# An antibody Fv against an RlpA-like double-psi beta-barrel protein

The binder covers a surface of several loops and neighbouring strands, where aromatic side chains sit among alanines, prolines and exposed backbone. The target is an RlpA-like double-psi beta-barrel domain-containing protein from Nocardioides, possibly just one domain of it. All structures and binding outcomes here are computed, not measured.

Target: MLLTALALAFSGLTAASAPATSDTPRTVLFNMYAHGYAKPRTIYLSANAGPYLKKLAWDDWGSATTVAEGVYVSDCASCSPPKRRTATVTLSKPVVCTHGEGKGLRTYRKAVVTLSGPDRGSTGTTFRIPAGCP

Starting Fv: VH: QVQLVQSGAEVKKPGASVKVSCKASGYTFTDYDINWVRQAPGQGLEWMGNIFPNLPHTNYNEKFKNRVTMTRDTSTSTVYMELSSLRSEDTAVYYCARLTPPGFDYWGQGTLVTVSS VL: DIVMTQSPDSLAVSLGERATINCKSSQSLLNSDVGKNKLTWYQQKPGQPPKLLIYWASKRASGVPDRFSGSGSGTDFTLTISSLQAEDVAVYYCQNFLSNTITFGGGTKVEIK

Co-folded model of the target and the binder:
Amino acid sequence: MLLTALALAFSGLTAASAPATSDTPRTVLFNMYAHGYAKPRTIYLSANAGPYLKKLAWDDWGSATTVAEGVYVSDCASCSPPKRRTATVTLSKPVVCTHGEGKGLRTYRKAVVTLSGPDRGSTGTTFRIPAGCP
Amino acid sequence: QVQLVQSGAEVKKPGASVKVSCKASGYTFTDYDINWVRQAPGQGLEWMGNIFPNLPHTNYNEKFKNRVTMTRDTSTSTVYMELSSLRSEDTAVYYCARLTPPGFDYWGQGTLVTVSS
Amino acid sequence: DIVMTQSPDSLAVSLGERATINCKSSQSLLNSDVGKNKLTWYQQKPGQPPKLLIYWASKRASGVPDRFSGSGSGTDFTLTISSLQAEDVAVYYCQNFLSNTITFGGGTKVEIK
């Protein structure tokens, strides 16, 4: 059964199949519109058509620490073509939300992105992105 | 509370450059992009570009891309907009604004830049 | 770029009467992924930065009086002030933020008749 308000991405839709009576609430990551998705394939980093992460493949979803591999895409009017980098997303510090639109759901309080360098062999970049209960 | 505080007014001659600062507070600086919007006297709003501080990543309006540079300093939670080769038509109030899902929810107080000979 | 066209350029309305401002975009502003029209209305009083008034075409920002409402979807949008008050004298702008470039309408100046 699907009780999550599903507006946008179809990541994790069906199959929402962890039992509702489990000791561990369903685990999601909230987007900037406070919609929660399990195993999101896409994470937008901007409220408009700016940079985003895509093709995210999650390992051990729901674990205390979970990691995805995917692609960072820059999207800017002043650059052509858009630049792409290999991205690793690490989620940690799980929490169960007690208030608001996420009440009763489990999420992560920390989300970190590591990108490959812009050139072969150059140092990558690590930064945090928004996480936690809405 | 979220606050964007800009540097003070500037008077410049044609051909010079100006660098306006915008210091953010009250939120995690790297969570949202900062946009620059200008308004010439008696005129409407004109978007100049944005910067995503976490990388950084910039996106400039094509009109300005050869003259504008946006940078940030994460240690001071400050973004900068530099406009070069100033002309009298660049006389305007320059605003920084934060973009969130509702839109530009917080704006700086504005910085008047006057370009006159 | 998405062109935003506002009408009228200026509007004089008697106190307590209805003010209606139109905004057209050259492309649909509906983001199908989130189901939101990425159209925002701002109010700007002299000497002040713009203030966010209505977002997602129809949702009032916190603290905005009930007399302000937004409607429309896709390419045609309307801002309505149901009973104009003196403090509503301002310029109103619509704004697109669907694409990676941001564009504003030309503005509508609202005055007391």

Antibody residues carry H: (heavy) or L: (light) and are numbered sequentially along each chain; unprefixed residues belong to the target. Each design is compared with the parent sequence, the best so far.

## The Pro51 and Pro130 patches

Design 1 is H:F52Y/H:H57I/L:L98H. H:Phe52 rests on Ser46 and Pro51, H:His57 meets Pro51, Ser74 and Cys76, and L:Leu98 grazes Asn48 and Ala49. Computed binding goes down. H:Tyr52 keeps only Pro51, H:Ile57 lies against Ser74 and Cys79, and hydrogen bonds to Asn48, Asp75 and Ser78 disappear elsewhere, which may explain the decline.

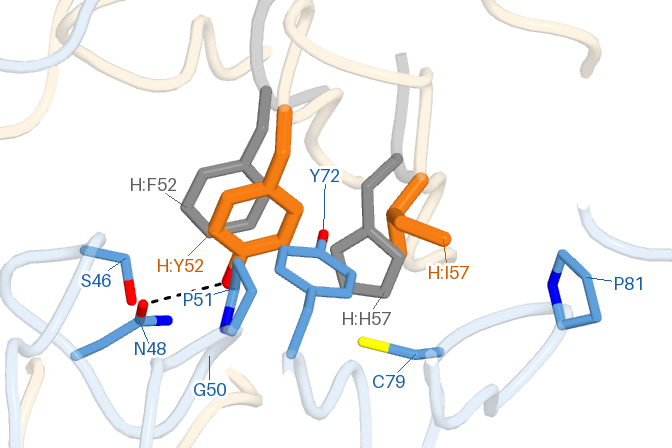
H:H57I and H:F52Y near Ser46, Pro51 and Cys79, with old side chains gray, new ones orange and target residues blue. Each close-up shows one of several predicted models, with close polar atoms joined by dashes; the text counts only contacts that most of the models share.

Design 2, H:D31Y/L:S99G, replaces H:Asp31, which touches Pro130, and L:Ser99, whose backbone hydrogen-bonds to Asn48. The calculation favors it, and it becomes the parent sequence. H:Tyr31 spreads across Arg128, Ile129 and Pro130, while L:Gly99 preserves the backbone bond. A broad ring plausibly covers this patch better than a short acid.

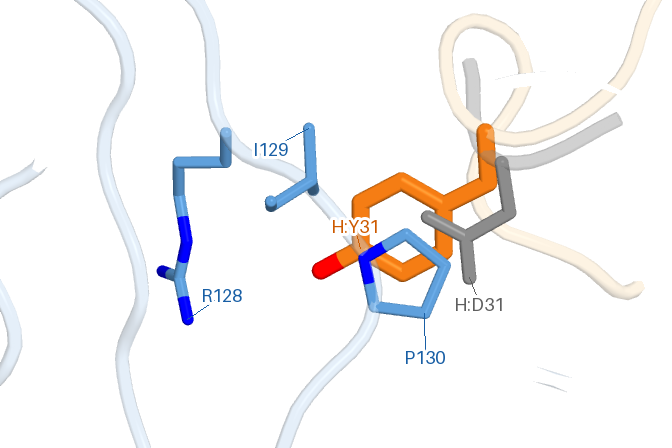
H:D31Y beside Arg128, Ile129 and Pro130.

In design 3, H:Y31S/H:L99P/L:L98I alters that new tyrosine, H:Leu99 against Ala47 and Asn48, and L:Leu98 at the edge of Ala49. Predicted binding is much weaker. No reliable complex emerges; lost ring coverage and a proline-distorted CDR-H3 are both possible causes.

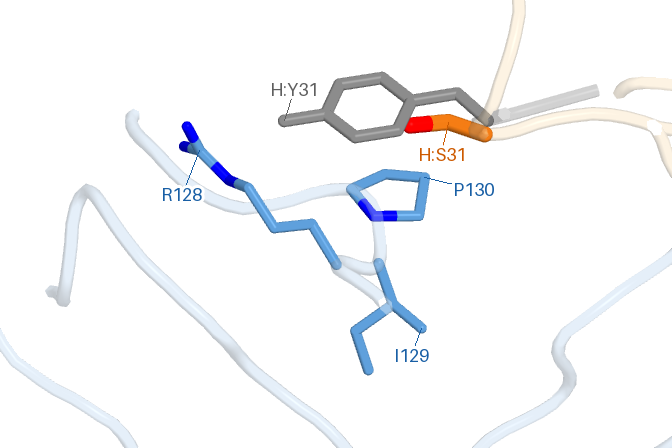
H:Y31S with Arg128, Ile129 and Pro130.

Design 4 makes H:F52L/L:T101V/L:I102P. H:Phe52 sits on Pro51, while L:Thr101 and L:Ile102 only brush Ala77 and Asn48, respectively. Computed binding goes up, and all three changes are carried forward. H:Leu52 reaches Leu45, H:Tyr32 gains Met32, and the light-chain contacts stay marginal. Leucine pairing with leucine may help, as may a stiffer CDR-L3.

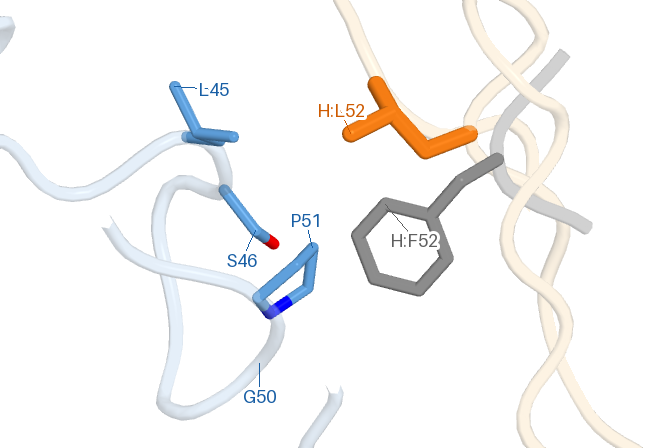
H:F52L among Leu45, Ser46, Gly50 and Pro51.

## Around Tyr33 and Ala47

Design 5, H:Y31Q/H:Y32F/L:K38N, changes H:Tyr31 on the Pro130 patch, H:Tyr32 on Met32, and L:Lys38, which hydrogen-bonds to Tyr33 and the Ala47 backbone. The set is predicted to be strongly deleterious. Its binding geometry is uncertain, but asparagine is probably too short to bridge the lysine's partners.

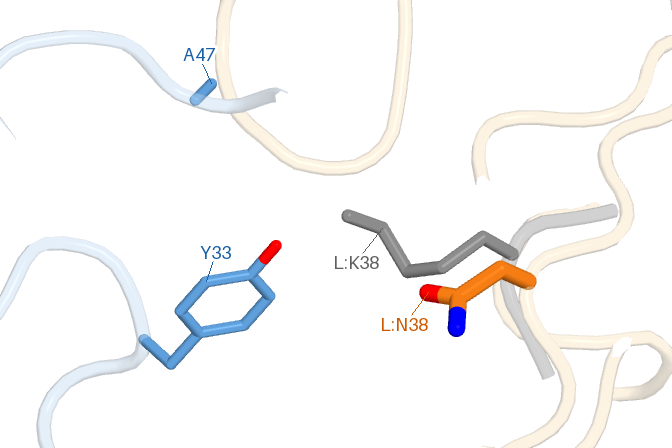
L:K38N, overlaid on the parent's pose, near Tyr33 and Ala47.

Design 6 is H:L55D/H:P101I/L:G99D. H:Leu55 nestles among Tyr72, Leu115 and Thr125, H:Pro101 meets Met32, Tyr33 and Ala47, and L:Gly99 bonds to Asn48. Computed binding falls sharply. The model cannot place the antibody with confidence. Putting a charge into the leucine's largely nonpolar site could be costly, as could removing the proline.

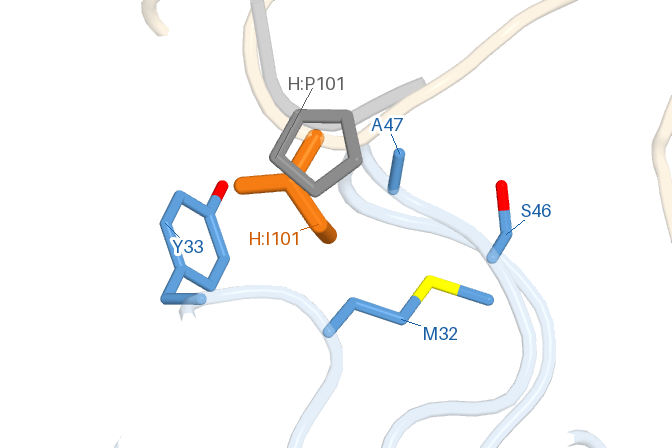
H:P101I, overlaid on the parent's pose, beside Met32, Tyr33 and Ala47.

With H:L99V/L:L98E/L:N100K, design 7 replaces H:Leu99 on Ala47 and Asn48, L:Leu98 near Ala49, and L:Asn100 on Ala49 and Cys76. Predicted binding is weaker. L:Lys100 forms a salt bridge with Asp75 and H:Asn35 bonds to Asn48, but H:Val99 keeps only Ala47 and L:Glu98 finds no steady partner. The bonds from L:Lys38 to Ala47 and L:Gly99 to Asn48 vanish, perhaps outweighing the gains.

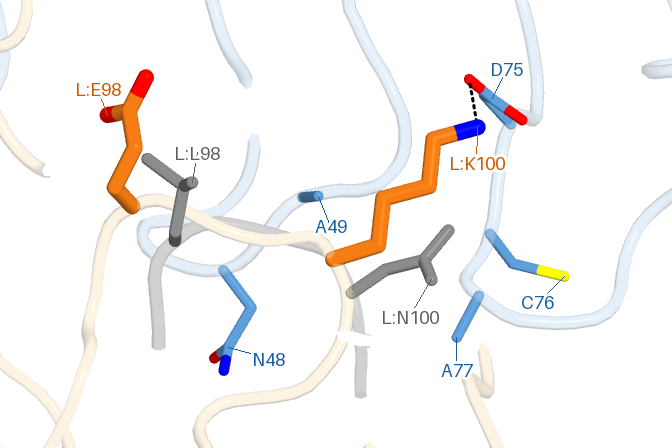
L:N100K and L:L98E near Asn48, Ala49 and Asp75.

Design 8, H:L99W/H:P101T, changes only CDR-H3, whose leucine and proline together cover Met32, Tyr33, Ala47 and Asn48. It is heavily disfavored by the calculation. No dependable pose results. Tryptophan may crowd the target loop, and threonine lacks proline's backbone constraint.

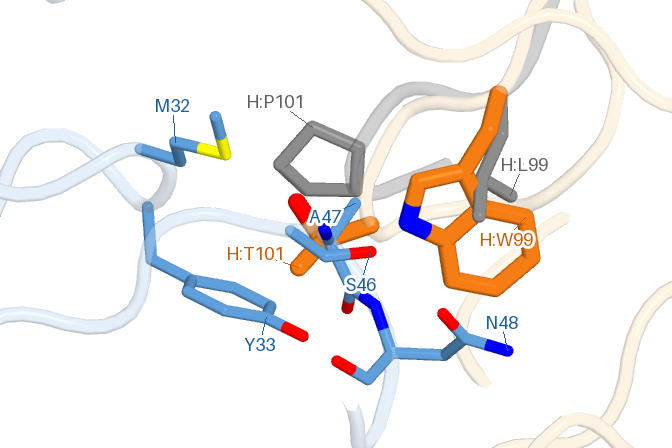
H:P101T and H:L99W, overlaid on the parent's pose, facing Tyr33, Ala47 and Asn48.

## Asn48 and the Phe127 strand

Design 9 combines H:Y31F/H:N50E/L:V34I. H:Tyr31 covers Arg128 through Pro130, H:Asn50 skims Asn48, and L:Val34 touches Tyr33. Computed binding drops steeply. H:Phe31 keeps the patch, H:Glu50 hydrogen-bonds to Asn48, and L:Ile34 adds His35. However, H:Leu52 loses Leu45, H:Tyr32 loses Met32, and H:His57 loses a bond to the Asp75 backbone. Accommodating an acid beside Asn48 may disturb CDR-H2.

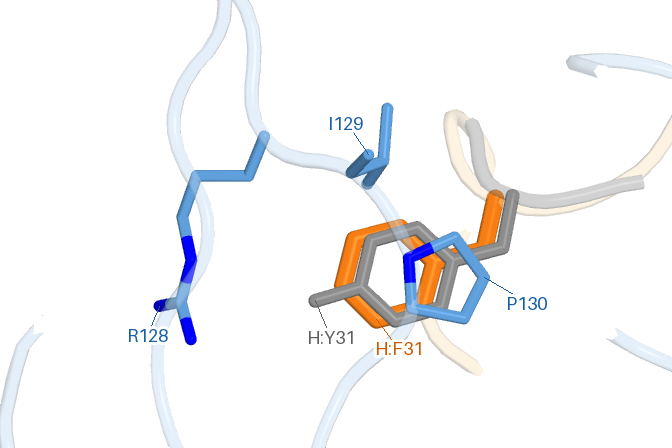
H:Y31F against Arg128, Ile129 and Pro130.

Design 10, H:N54I/H:P101I, replaces H:Asn54 on Phe127 and H:Pro101 on Met32, Tyr33 and Ala47. Predicted binding is far weaker. The placement is again unresolved, as in designs 6 and 8, casting suspicion on the loss of the proline.

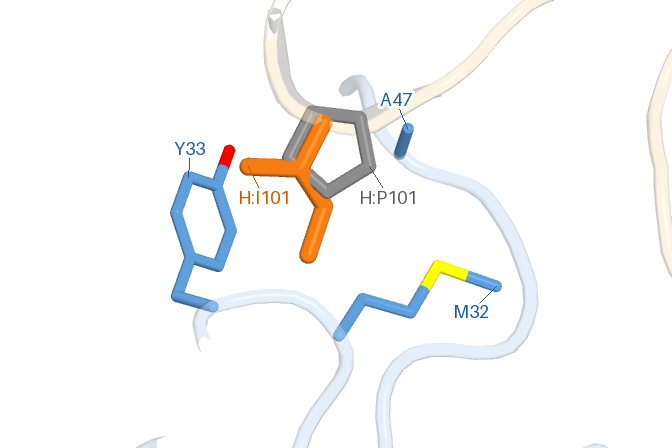
H:P101I, overlaid on the parent's pose, with Met32, Tyr33 and Ala47.

In design 11, H:N50D/L:L98P/L:G99P changes H:Asn50 and L:Leu98, which lightly touch Asn48 and Ala49 respectively, and L:Gly99, backbone-bonded to Asn48. The calculation disfavors it. H:Asp50 bonds to Asn48, but L:Pro99 loses its bond, L:Pro98 makes no lasting contact, and H:Pro101 leaves Tyr33 and Ala47. Adjacent prolines may reshape CDR-L3 unhelpfully.

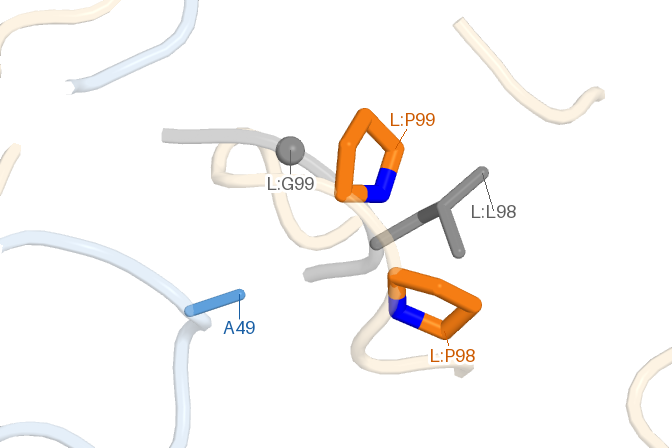
L:G99P and L:L98P near Ala49.

Design 12 is H:N54I/H:H57V/L:V34Q. H:Asn54 touches Phe127 and L:Val34 touches Tyr33; H:His57 lies on Pro51 and hydrogen-bonds to Ser74 and the Asp75 backbone. Computed binding goes down markedly. The antibody adopts a different pose, with H:Ile54 against Leu45, Phe127 and Ile129, H:Val57 just reaching Tyr72, and L:Gln34 disengaged. Valine cannot supply the histidine's hydrogen bonds, which probably help position CDR-H2.

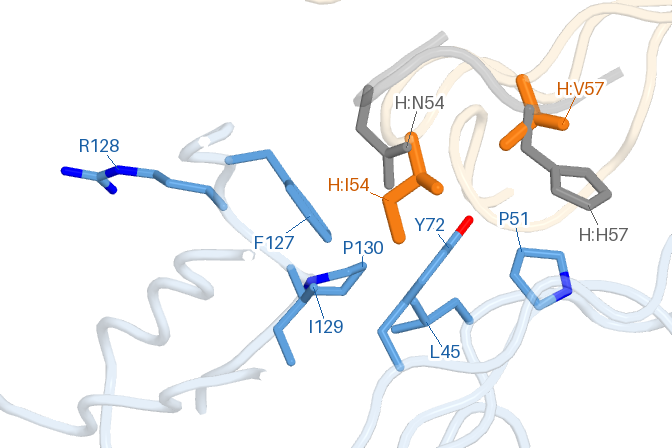
H:H57V and H:N54I near Leu45, Tyr72, Phe127 and Ile129.

## The Asp75–Ser78 loop and its neighbours

Design 13, H:L52V/H:N59R/L:G99D, alters H:Leu52 on Leu45, L:Gly99 at Asn48, and H:Asn59, which touches Cys76 and bonds to the Ala77 backbone. This is predicted to be highly deleterious. H:Arg59 makes a salt bridge and a hydrogen bond with Asp75, but the pose shifts. H:Val52 meets Pro51 instead of Leu45, L:Asp99 only grazes Asn48 and Ala49, and L:Lys38 releases Ala47. Arginine may be too long for this site.

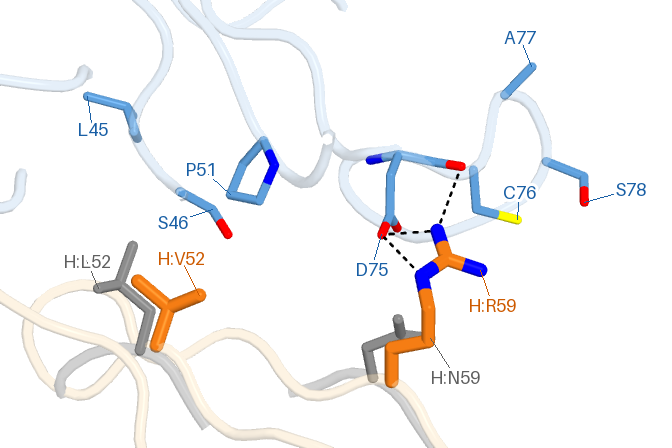
H:N59R and H:L52V near Leu45, Pro51, Asp75 and Ala77.

Design 14 makes H:N59S/L:F97H/L:N100T. H:Asn59 holds Cys76 and Ala77, L:Phe97 brushes Asn48, and L:Asn100 contacts Ala49 and Cys76. Predicted binding is stronger, making this the parent sequence. H:Ser59 and L:Thr100 retain their predecessors' contacts, and H:Trp47 gains Ala77. L:His97 presses against Asn48 and hydrogen-bonds to it, while L:Gly99 gives up its bond. A polar ring likely suits this amide, and smaller side chains may let Ala77 approach.

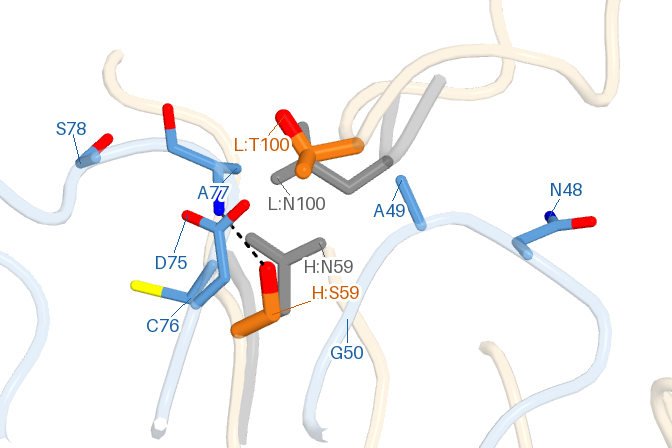
L:N100T and H:N59S beside Ala49, Cys76 and Ala77.

Design 15, H:H57N/H:L99Q/H:P101K, replaces the histidine bonded to Ser74 and Asp75, along with the CDR-H3 pair covering Met32, Tyr33, Ala47 and Asn48. The calculation strongly disfavors it. No trustworthy arrangement appears; flexible polar side chains probably substitute poorly for the nonpolar pair.

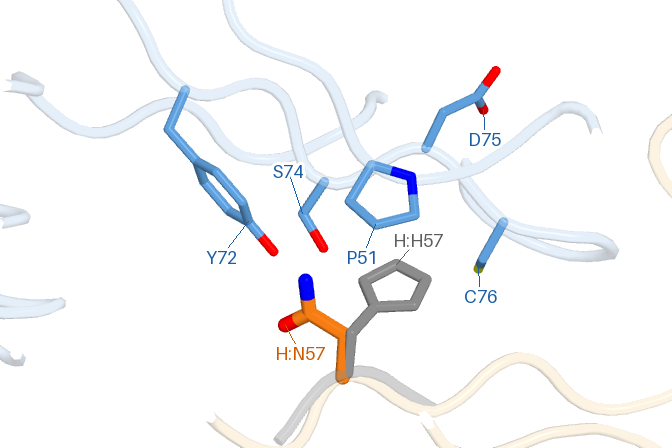
H:H57N, overlaid on the parent's pose, near Pro51, Ser74 and Asp75.

Design 16 is H:T100V/L:G99N/L:T100I. H:Thr100 skims Ala47, L:Gly99 skims Asn48 and Ala49, and L:Thr100 rests on Ala49 and Cys76. Computed binding goes down substantially. H:Val100 has no stable contact and L:Asn99 stays peripheral, while L:Ile100 adds Asp75, Ala77 and a backbone bond with Asn48. Meanwhile, L:Asp33 loses its bond to Tyr44 and L:Lys38 its bond to Ala47, suggesting that extra bulk in CDR-L3 displaces CDR-L1.

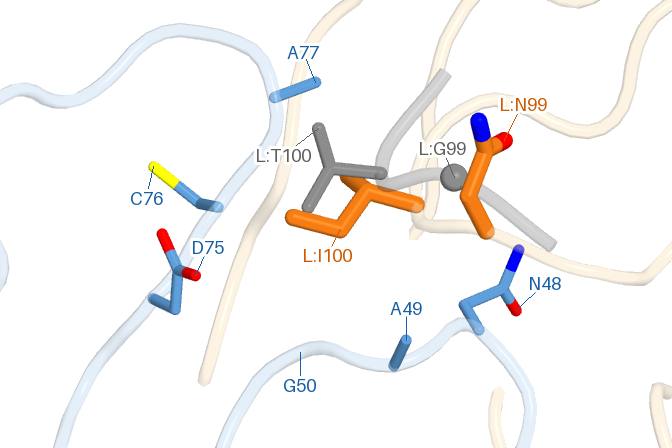
L:T100I and L:G99N among Asn48, Ala49, Asp75 and Cys76.

## The whole interface

Design 14, which also carries the changes from designs 2 and 4, is the best overall. Its predicted binding is far stronger than the starting Fv's, and its interface is confidently modelled.

Final Fv: VH: QVQLVQSGAEVKKPGASVKVSCKASGYTFTYYDINWVRQAPGQGLEWMGNILPNLPHTSYNEKFKNRVTMTRDTSTSTVYMELSSLRSEDTAVYYCARLTPPGFDYWGQGTLVTVSS VL: DIVMTQSPDSLAVSLGERATINCKSSQSLLNSDVGKNKLTWYQQKPGQPPKLLIYWASKRASGVPDRFSGSGSGTDFTLTISSLQAEDVAVYYCQNHLGTVPTFGGGTKVEIK

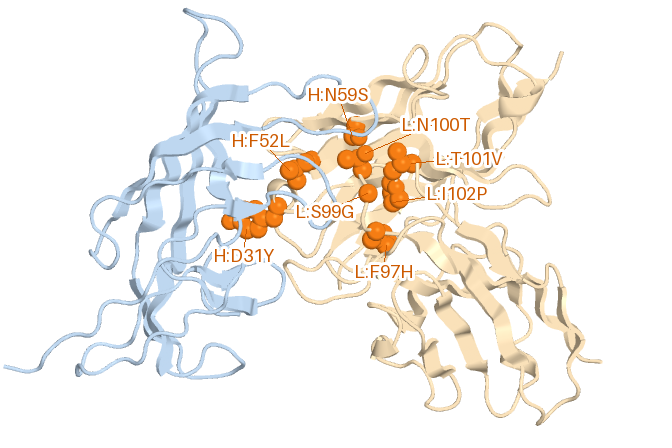
The final complex, with the target pale blue, the binder pale orange and side chains that differ from the start as orange spheres.

Because changes always come in groups, individual preferences are inferences. The predictions favor nonpolar coverage from H:Tyr31 over Arg128 through Pro130, H:Leu52 at Leu45, H:Leu55 among Tyr72, Leu115 and Phe127, and H:Leu99 and H:Pro101 around Ala47. They also favor well-placed hydrogen bonds: H:His57 to Ser74 and Asp75, L:His97 to Asn48, L:Asp33 to Tyr44, and L:Lys38 to Tyr33 and Ala47. Small side chains suit H:59, L:99 and L:100.

The calculations argue against replacing H:Leu99, H:Pro101 or H:His57, putting acids at H:50, and reaching for Asp75 with long cationic side chains. On this surface, a new contact is predicted to be worth little if it comes at the expense of the existing fit around Ala47 and Asn48.